The starting design is a nanobody that lies across a stretch of strands and loops on the 10 kDa mitochondrial heat shock protein, using its framework as well as its three CDRs. All structures and binding effects described here are model predictions, not experimental findings.

Target sequence: MATKLKSAKSIVPLLDRILVQRIKADTKTASGIFLPEKSVEKLSEGRVISVGKGGYNKEGKLAQPSVAVGDRVLLPAYGGSNIKVGEEEYSLYRDHELLAIIKE

Starting nanobody sequence: QVQLVESGGGLVQAGGSLRLSCAASGFTISDSNVWWYRQAPGKEREWVAAIFSSEDETWYADSVKGRFTISRDNAKNTVYLQMNSLKPEDTAVYYCNVDYKDGSGPLRSYWGQGTQVTVSA

Predicted structure:
């Protein structure tokens, strides 16, 4: 039986899971110069919506996630579990699957 | 053209209150998640609060829970950040941000120019 999700608050990431919403990279540089379509990376960017409490390291201690709510992050080309909430699409990743925090 | 303009900043004594506004033009603000961030001198920009496209979905950083309230007035196409019980550590430039989708195009990230909040001891 499928559960209909109406709110991102209904998704509580477990362990080191990170809920993100995808953001397309701008086609312009900070100076306003258009990038050719070929130079636009295939990697996606996301906004962190919520974070789990963390994962356990090999010593059995809780390790905090590497990202925080509101962070802009670089996402891998593949992976993640996609979730639709209303008309919006979100993705769940493990903390280690995220590639970088993009400072704005 | 999509624009965000913050206003309402100023100088206030500790314990005081301010209400910031983020006025949107070029799109309907209720269709987007609106985020507030702040950046103090010499520090990294940090997230403060967010209101998602539904008015019942508000989110707050732990450092501001119970003191700040985010709200939206759709008639004015504006998001507010009510800041109460202000502390000197709340001193920062406050920015609003949306990730906005123009029709079937990709989501894009837009920022306002910021509004300064200074809290004196």
């Amino acid at each position: 039986m499928a559960t209909k999700l109406k709110s991102a608050k209904s998704i509580v990431p477990l362990l080191d899971r990170i809920l993100v919403q995808r953001i397309k990279a701008d086609t312009k540089t900070a100076s306003g110069i258009f990038l050719p379509e070929k130079s636009v990376e295939k990697l996606s960017e996301g906004r962190v919506i919520s974070v789990g409490k963390g994962g356990y390291n090999k010593e059995g201690k809780l390790a905090q996630p590497s990202v925080a709510v509101g962070d802009r992050v670089l996402l891998p080309a593949y992976g993640g579990s996609n979730i639709k909430v209303g008309e919006e699409e979100y993705s769940l990743y493990r903390d280690h699957e995220l590639l970088a925090i993009i400072k704005e | 053209q999509v624009q965000l303009v913050e206003s309402g900043g100023g100088l206030v004594q500790a314990g005081g209150s301010l209400r910031l506004s983020c006025a949107a033009s070029g799109f309907t603000i209720s269709d987007s998640n609106v985020w507030w961030y702040r950046q103090a001198p010499g520090k990294e920009r940090e997230w403060v609060a967010a209101i998602f496209s539904s008015e019942d979905e508000t989110w707050y950083a732990d450092s501001v829970k119970g003191r700040f309230t985010i709200s939206r007035d759709n008639a004015k196409n504006t998001v507010y950040l009510q800041m109460n019980s202000l502390k000197p550590e709340d001193t920062a430039v406050y920015y609003c941000n949306v990730d906005y989708k123009d029709g079937s195009g990709p989501l894009r990230s837009y920022w306002g120019q910021g509004t300064q909040v200074t809290v004196s001891a």

Numbering runs sequentially along each chain, without an antibody scheme. Binder W35, Y37 and W47 cover a patch formed by target R47, I49, V69 and G70. CDR2 meets target S7, A8 and K9, while CDR3 runs along target Q21, I23 and K24 and reaches R47. Framework E44, R45 and W111 hold the target's terminal K103 and E104. Every substitution is in the binder, and each mutant is compared with the template, the best design up to that point.

S109R replaces a CDR3 serine that hydrogen-bonds to target R47. Predicted binding is worse than that of the template. The arginine forms a salt bridge with target E104 and rests against R72, and binder N97 gains a bond to R47. However, the new positive charge lies close to both target arginines, and repulsion probably outweighs these gains.

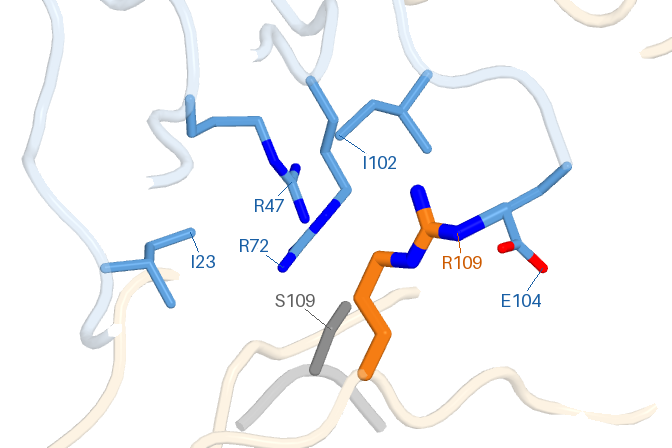
S109R beside target R47, R72 and E104, with the old side chain gray, the new one orange and target residues blue. In every panel, a dashed line is a polar contact in that particular model; some don't hold up in repeat predictions, and the text doesn't count them.

T58E alters a CDR2 residue that bonds to target K9 through its backbone. The modelled comparison with the template is a tie. The bond survives, as expected of a main-chain contact, and a new one between binder N33 and target Q21 brings no evident benefit.

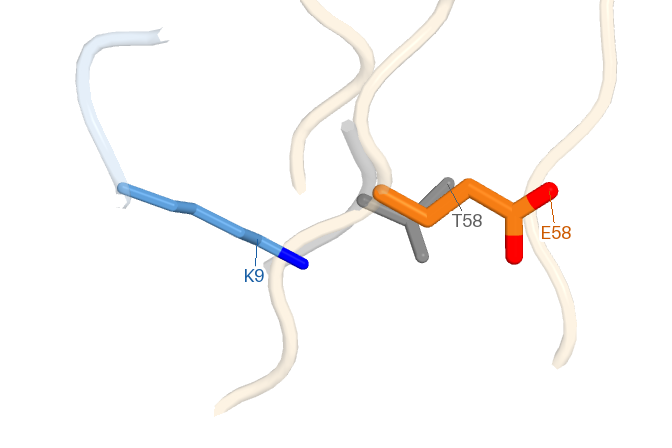
T58E beside target K9.

E57W changes the neighboring glutamate, which lies against target S7 and hydrogen-bonds to it. In silico, this should lower affinity sharply. The mutant cannot be placed reliably on the target, so its contacts are unknown. A bulky, uncharged ring may be a poor substitute for an acid near target K6 and K9.

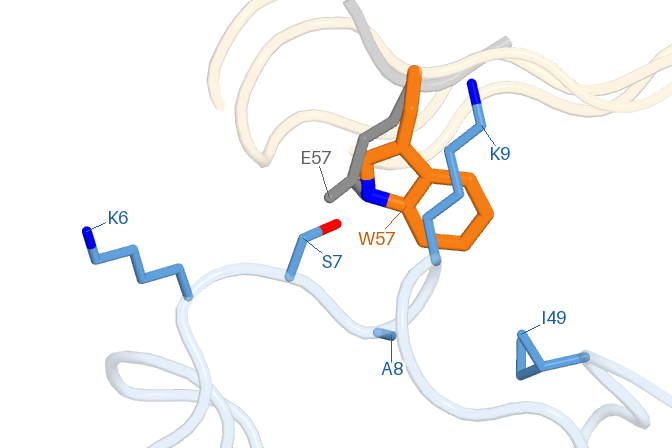
E57W with target K6, S7, A8, K9 and I49.

N33W/W59Y combines a change in CDR1, where the asparagine only grazes target Q21 and Y90, with one at a tryptophan resting on target K9. Computed binding is on par with the template's. W33 reaches target I49 and bonds to Y90, and Y59 stays on K9. Meanwhile binder F52 leaves I49 and E57 loses its packing on S7, so gains and losses may cancel.

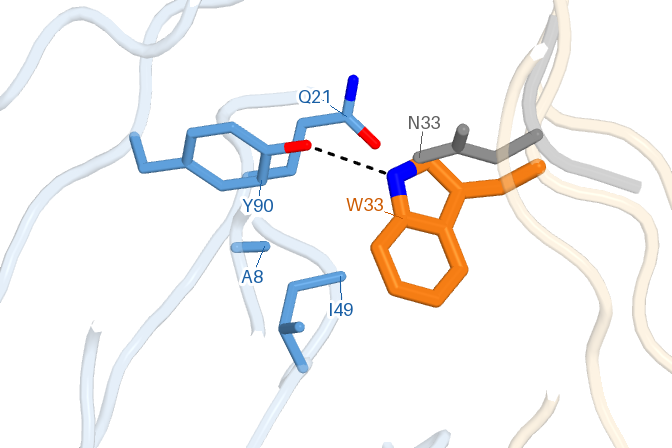
N33W with target A8, Q21, I49 and Y90.

N33F changes the same lightly engaged asparagine on its own. The prediction gives the advantage to the template. Phenylalanine remains at the fringe of target Q21 and Y90, and the contacts do not explain the loss, although this ring lacks the hydrogen-bonding ability of both asparagine and tryptophan.

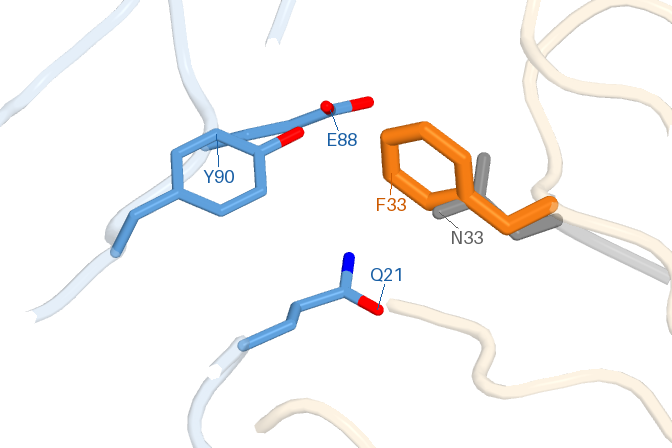
N33F near target Q21, E88 and Y90.

E57D/N97V shortens the acid at target S7 and replaces a CDR3 asparagine in marginal contact with target R47. In silico, the pair should leave affinity essentially unaltered. D57 keeps the bond to S7 and lies against K9, while V97 remains peripheral. Retaining a carboxylate at position 57 may be what preserves this contact.

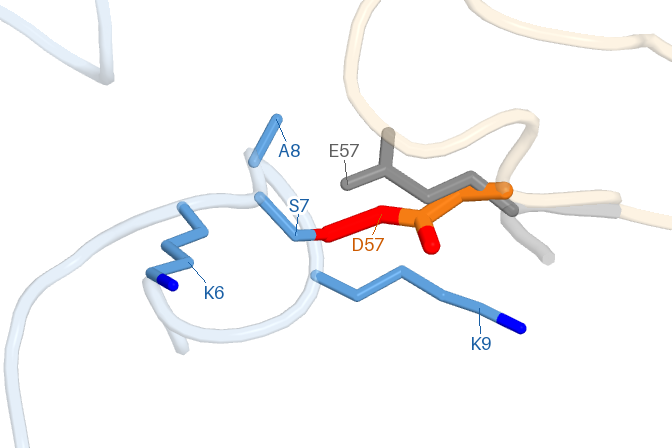
E57D with target K6, S7, A8 and K9.

P106D replaces a CDR3 proline that leans on target K24. Binding is predicted to be better than the template's, and P106D is carried forward. The aspartate keeps that packing and adds a salt bridge to the lysine, the likeliest source of the gain. Elsewhere, binder N33, E57 and N97 gain bonds to target Q21, the K9 backbone and R47, respectively, while W35 loses V69 and Y37 its bond to R47.

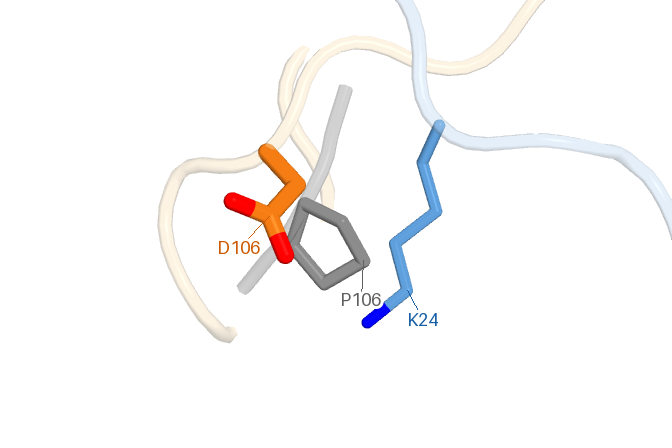
P106D beside target K24.

D99E lengthens a CDR3 acid that contacts target I23 and forms a salt bridge with R47. The computed advantage goes to the mutant, which becomes the template. Glutamate retains both interactions and also lies against R47, and binder Y37 takes over from N97 in bonding to that arginine. The extra methylene probably allows a closer fit without sacrificing the charge pair.

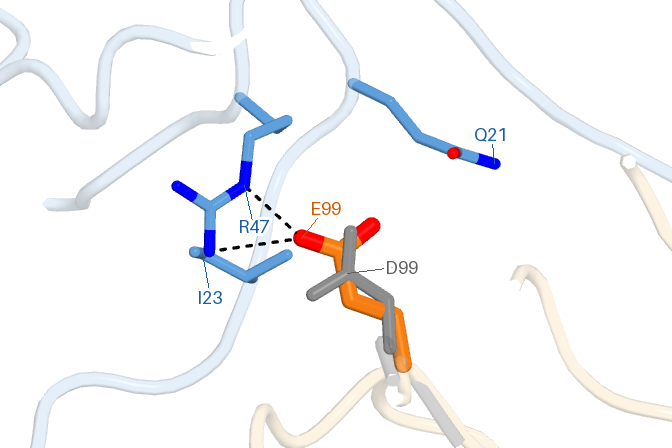
D99E with target Q21, I23 and R47.

S53A removes the hydroxyl from a CDR2 serine that just brushes target E88. In silico, affinity should stay about the same. Alanine has no persistent contact with the target, suggesting that the hydroxyl contributes little.

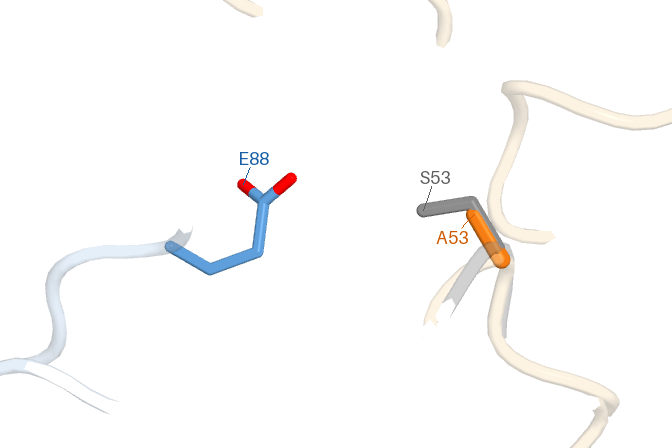
S53A near target E88.

L107Y replaces a CDR3 leucine that sits on target Q21 and I23 and pairs backbone to backbone with K24. Modelled binding is weaker than the template's. Tyrosine keeps Q21 and the backbone bond and gains a hydrogen bond to target E88, but it loses I23, and binder K101 loses its salt bridge to E88. The ring seems to trade away more useful contacts than it makes.

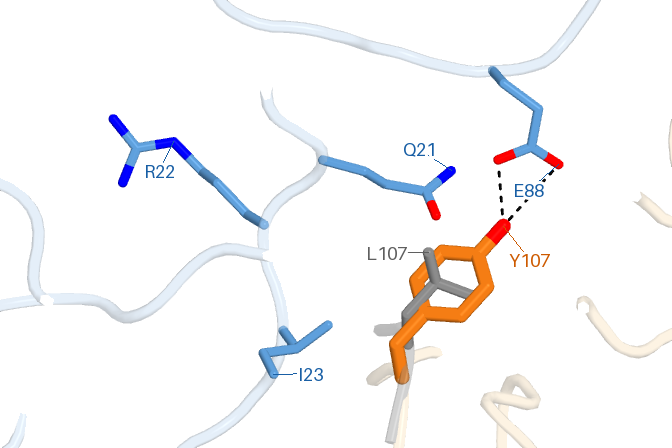
L107Y with target Q21, R22, I23 and E88.

N97D puts an acid in place of the asparagine at the edge of target R47. The prediction favors the template by a wide margin. D97 does form a salt bridge with R47, but binder E99 no longer packs against that arginine. A second acid may compete with E99, and may be costly to desolvate here.

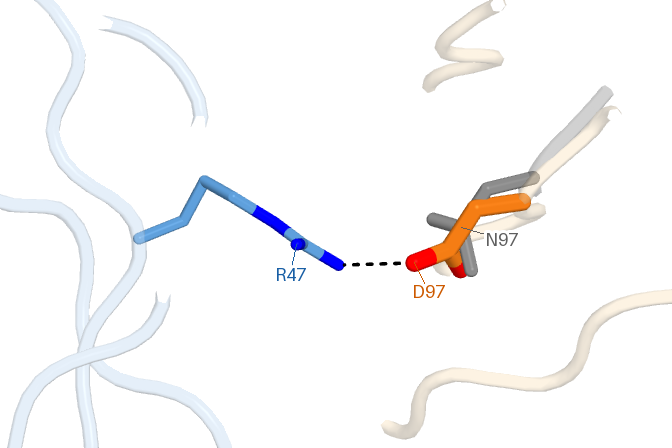
N97D beside target R47.

S109D introduces an acid at the serine that bonds to target R47. In silico, affinity should fall steeply. No dependable pose emerges, so any explanation is tentative, but the carboxylate could be repelled by binder E99 or target E104. Since arginine also fares poorly, this mixed-charge site appears to suit a small, neutral residue.

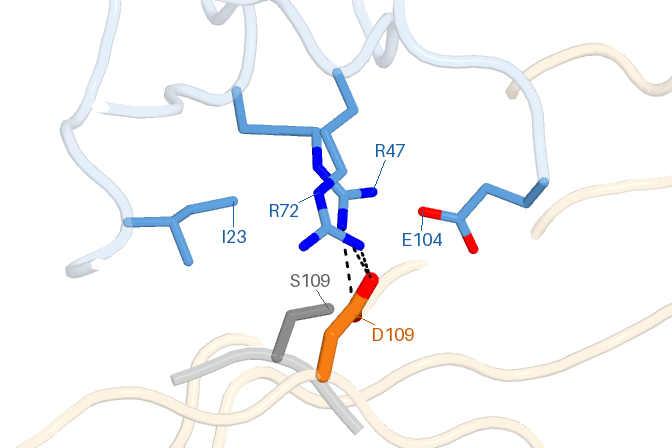
S109D with target I23, R47, R72 and E104.

E99D/Y100R shortens the glutamate on target I23 and R47 and replaces an adjacent tyrosine that has no lasting target contact. Predicted binding is far worse than the template's. D99 keeps I23 and the salt bridge but loses the packing on R47, R100 finds no steady partner, and binder W59 leaves target I49. The reversion probably costs something, while R100 may disturb the loop or add unwelcome positive charge; their shares cannot be separated.

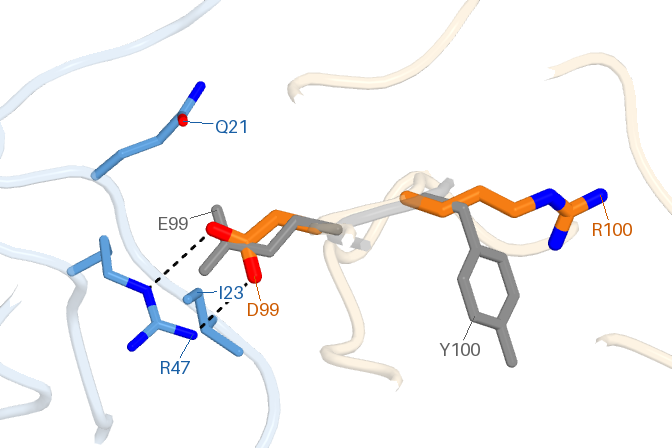
E99D/Y100R with target Q21, I23 and R47.

E99P changes only the glutamate that spans target I23 and R47. The template has a large computed advantage. The model cannot settle on a bound arrangement for this mutant. Proline cannot form the salt bridge and restricts the backbone, either of which could unseat CDR3.

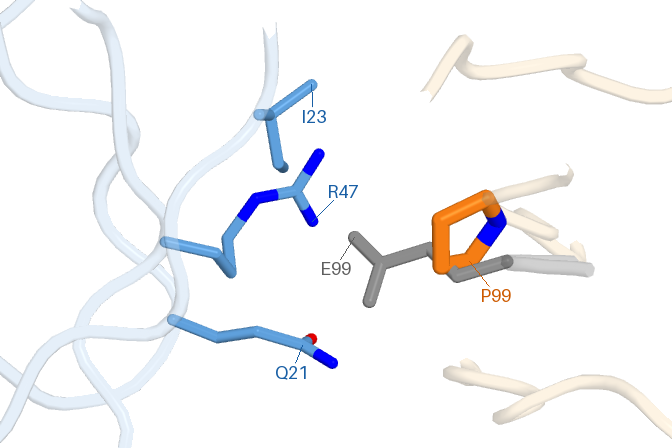
E99P with target Q21, I23 and R47.

E57R reverses the charge of a residue that now bonds to target S7 and the backbone of A8 and K9, while lying against S7 and K9. In silico, this should greatly lower affinity. Arginine keeps S7 and bonds to the K6 backbone, but loses A8 and K9. Together with the tryptophan and aspartate mutants, this suggests that the lysine-flanked segment prefers an acid.

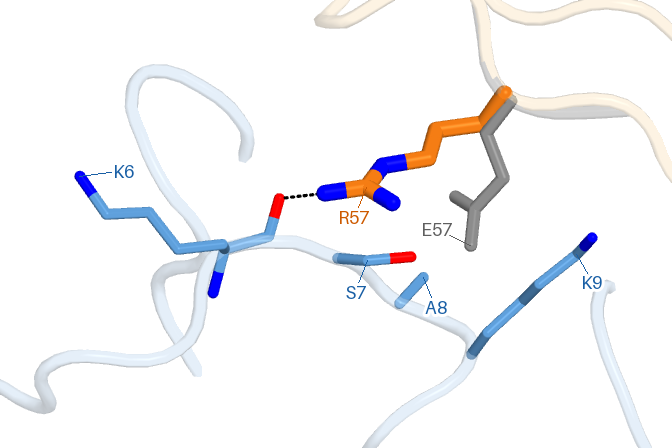
E57R with target K6, S7, A8 and K9.

S53E/L107F changes the serine near target E88 and the leucine on target Q21 and I23. Modelled binding is worse than the template's. F107 preserves the leucine's contacts and extends to E88, while E53 brings a negative charge close to that same glutamate. Repulsion is plausible, but tyrosine at 107 is also unfavorable, so the ring may share responsibility.

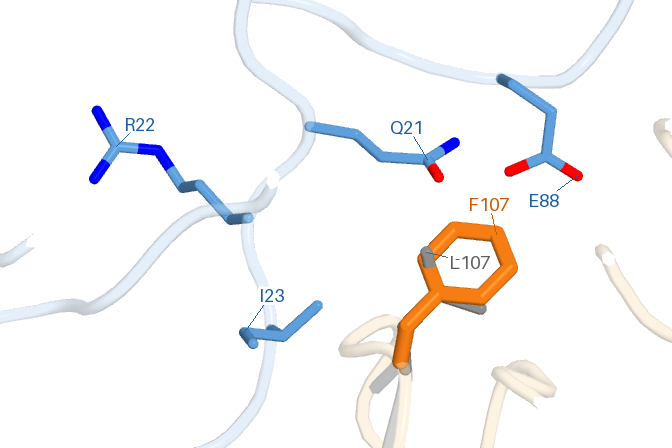
L107F with target Q21, R22, I23 and E88.

F52L/E55G reduces two CDR2 side chains, a phenylalanine resting on target I49 and a glutamate that scarcely reaches target K6. The predicted advantage lies with the mutant, and both substitutions enter the template. Neither new residue makes much contact. Instead, binder E57 gains packing on target A8, N97 bonds to R47, and D102 forms a salt bridge with K24. Less bulk or a more flexible loop may let the binder settle better, though neither substitution can be credited alone.

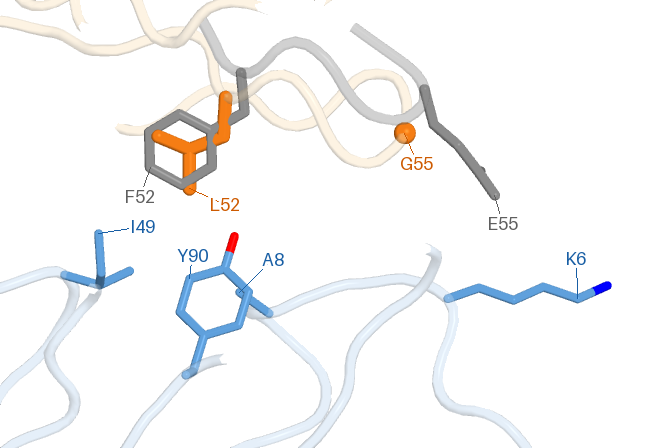
F52L/E55G with target K6, A8, I49 and Y90.

S54V replaces a CDR2 serine on the margins of target K6, V85, E88 and Y90. In silico, affinity should not change appreciably, and the template is retained. Valine makes a hydrophobic contact with V85, apparently too peripheral to matter.

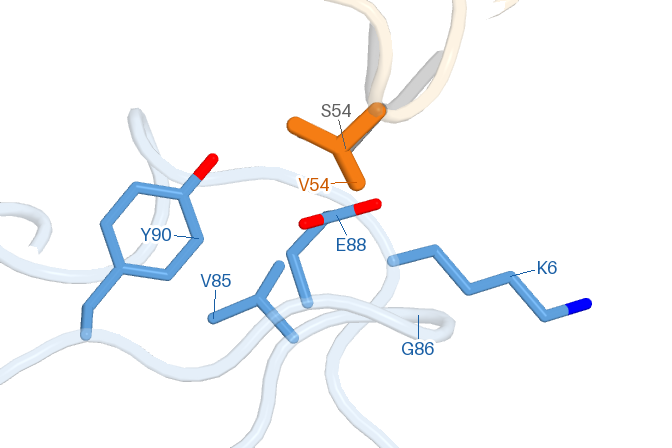
S54V with target K6, V85, E88 and Y90.

The best design overall carries F52L/E55G/D99E/P106D. Its interface is modelled with confidence, and it is predicted to bind far better than the starting nanobody.

Final nanobody sequence: QVQLVESGGGLVQAGGSLRLSCAASGFTISDSNVWWYRQAPGKEREWVAAILSSGDETWYADSVKGRFTISRDNAKNTVYLQMNSLKPEDTAVYYCNVEYKDGSGDLRSYWGQGTQVTVSA

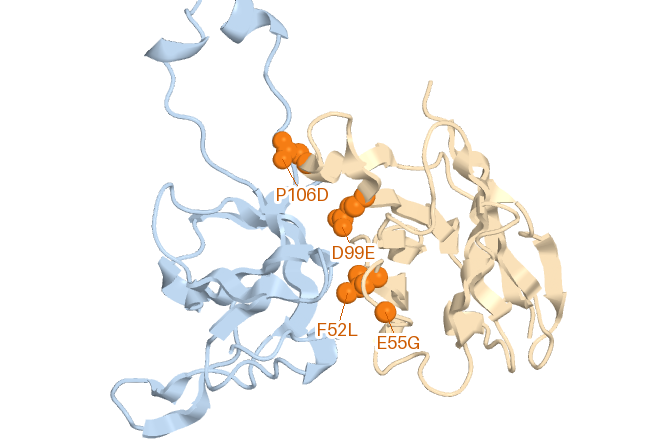
The final complex, with the target pale blue, the binder pale orange, and the F52L/E55G/D99E/P106D side chains as orange spheres.

The predictions favor a binder that meets this target's basic residues with precisely placed acids. Glutamate at binder position 99 spans target I23 and R47, and an acid at 57 suits the S7 to K9 segment. Aspartate is favored at 106 beside target K24, although in the final model it only packs there and binder D102 supplies the salt bridge. Around these, the models keep leucine at 107 on target Q21 and I23, a small, neutral hydrogen-bonding residue at 109, and the smaller pair L52 and G55 in CDR2. Binder W35, Y37 and W47 cover the patch around target V69 and G70, E44 and W111 hold the target's terminus, and K101 pairs with target E88, though none of these was varied.

The same predictions disfavor further acids at 97 or 109 near target R47, arginine at 57 or 109, tryptophan at 57, proline at 99, phenylalanine at 33 and tyrosine at 107. Mutants with a ring at 107 fare poorly with or without an acid at 53. A new salt bridge or hydrogen bond is no guarantee of better predicted binding, particularly when it crowds like charges or displaces an existing contact.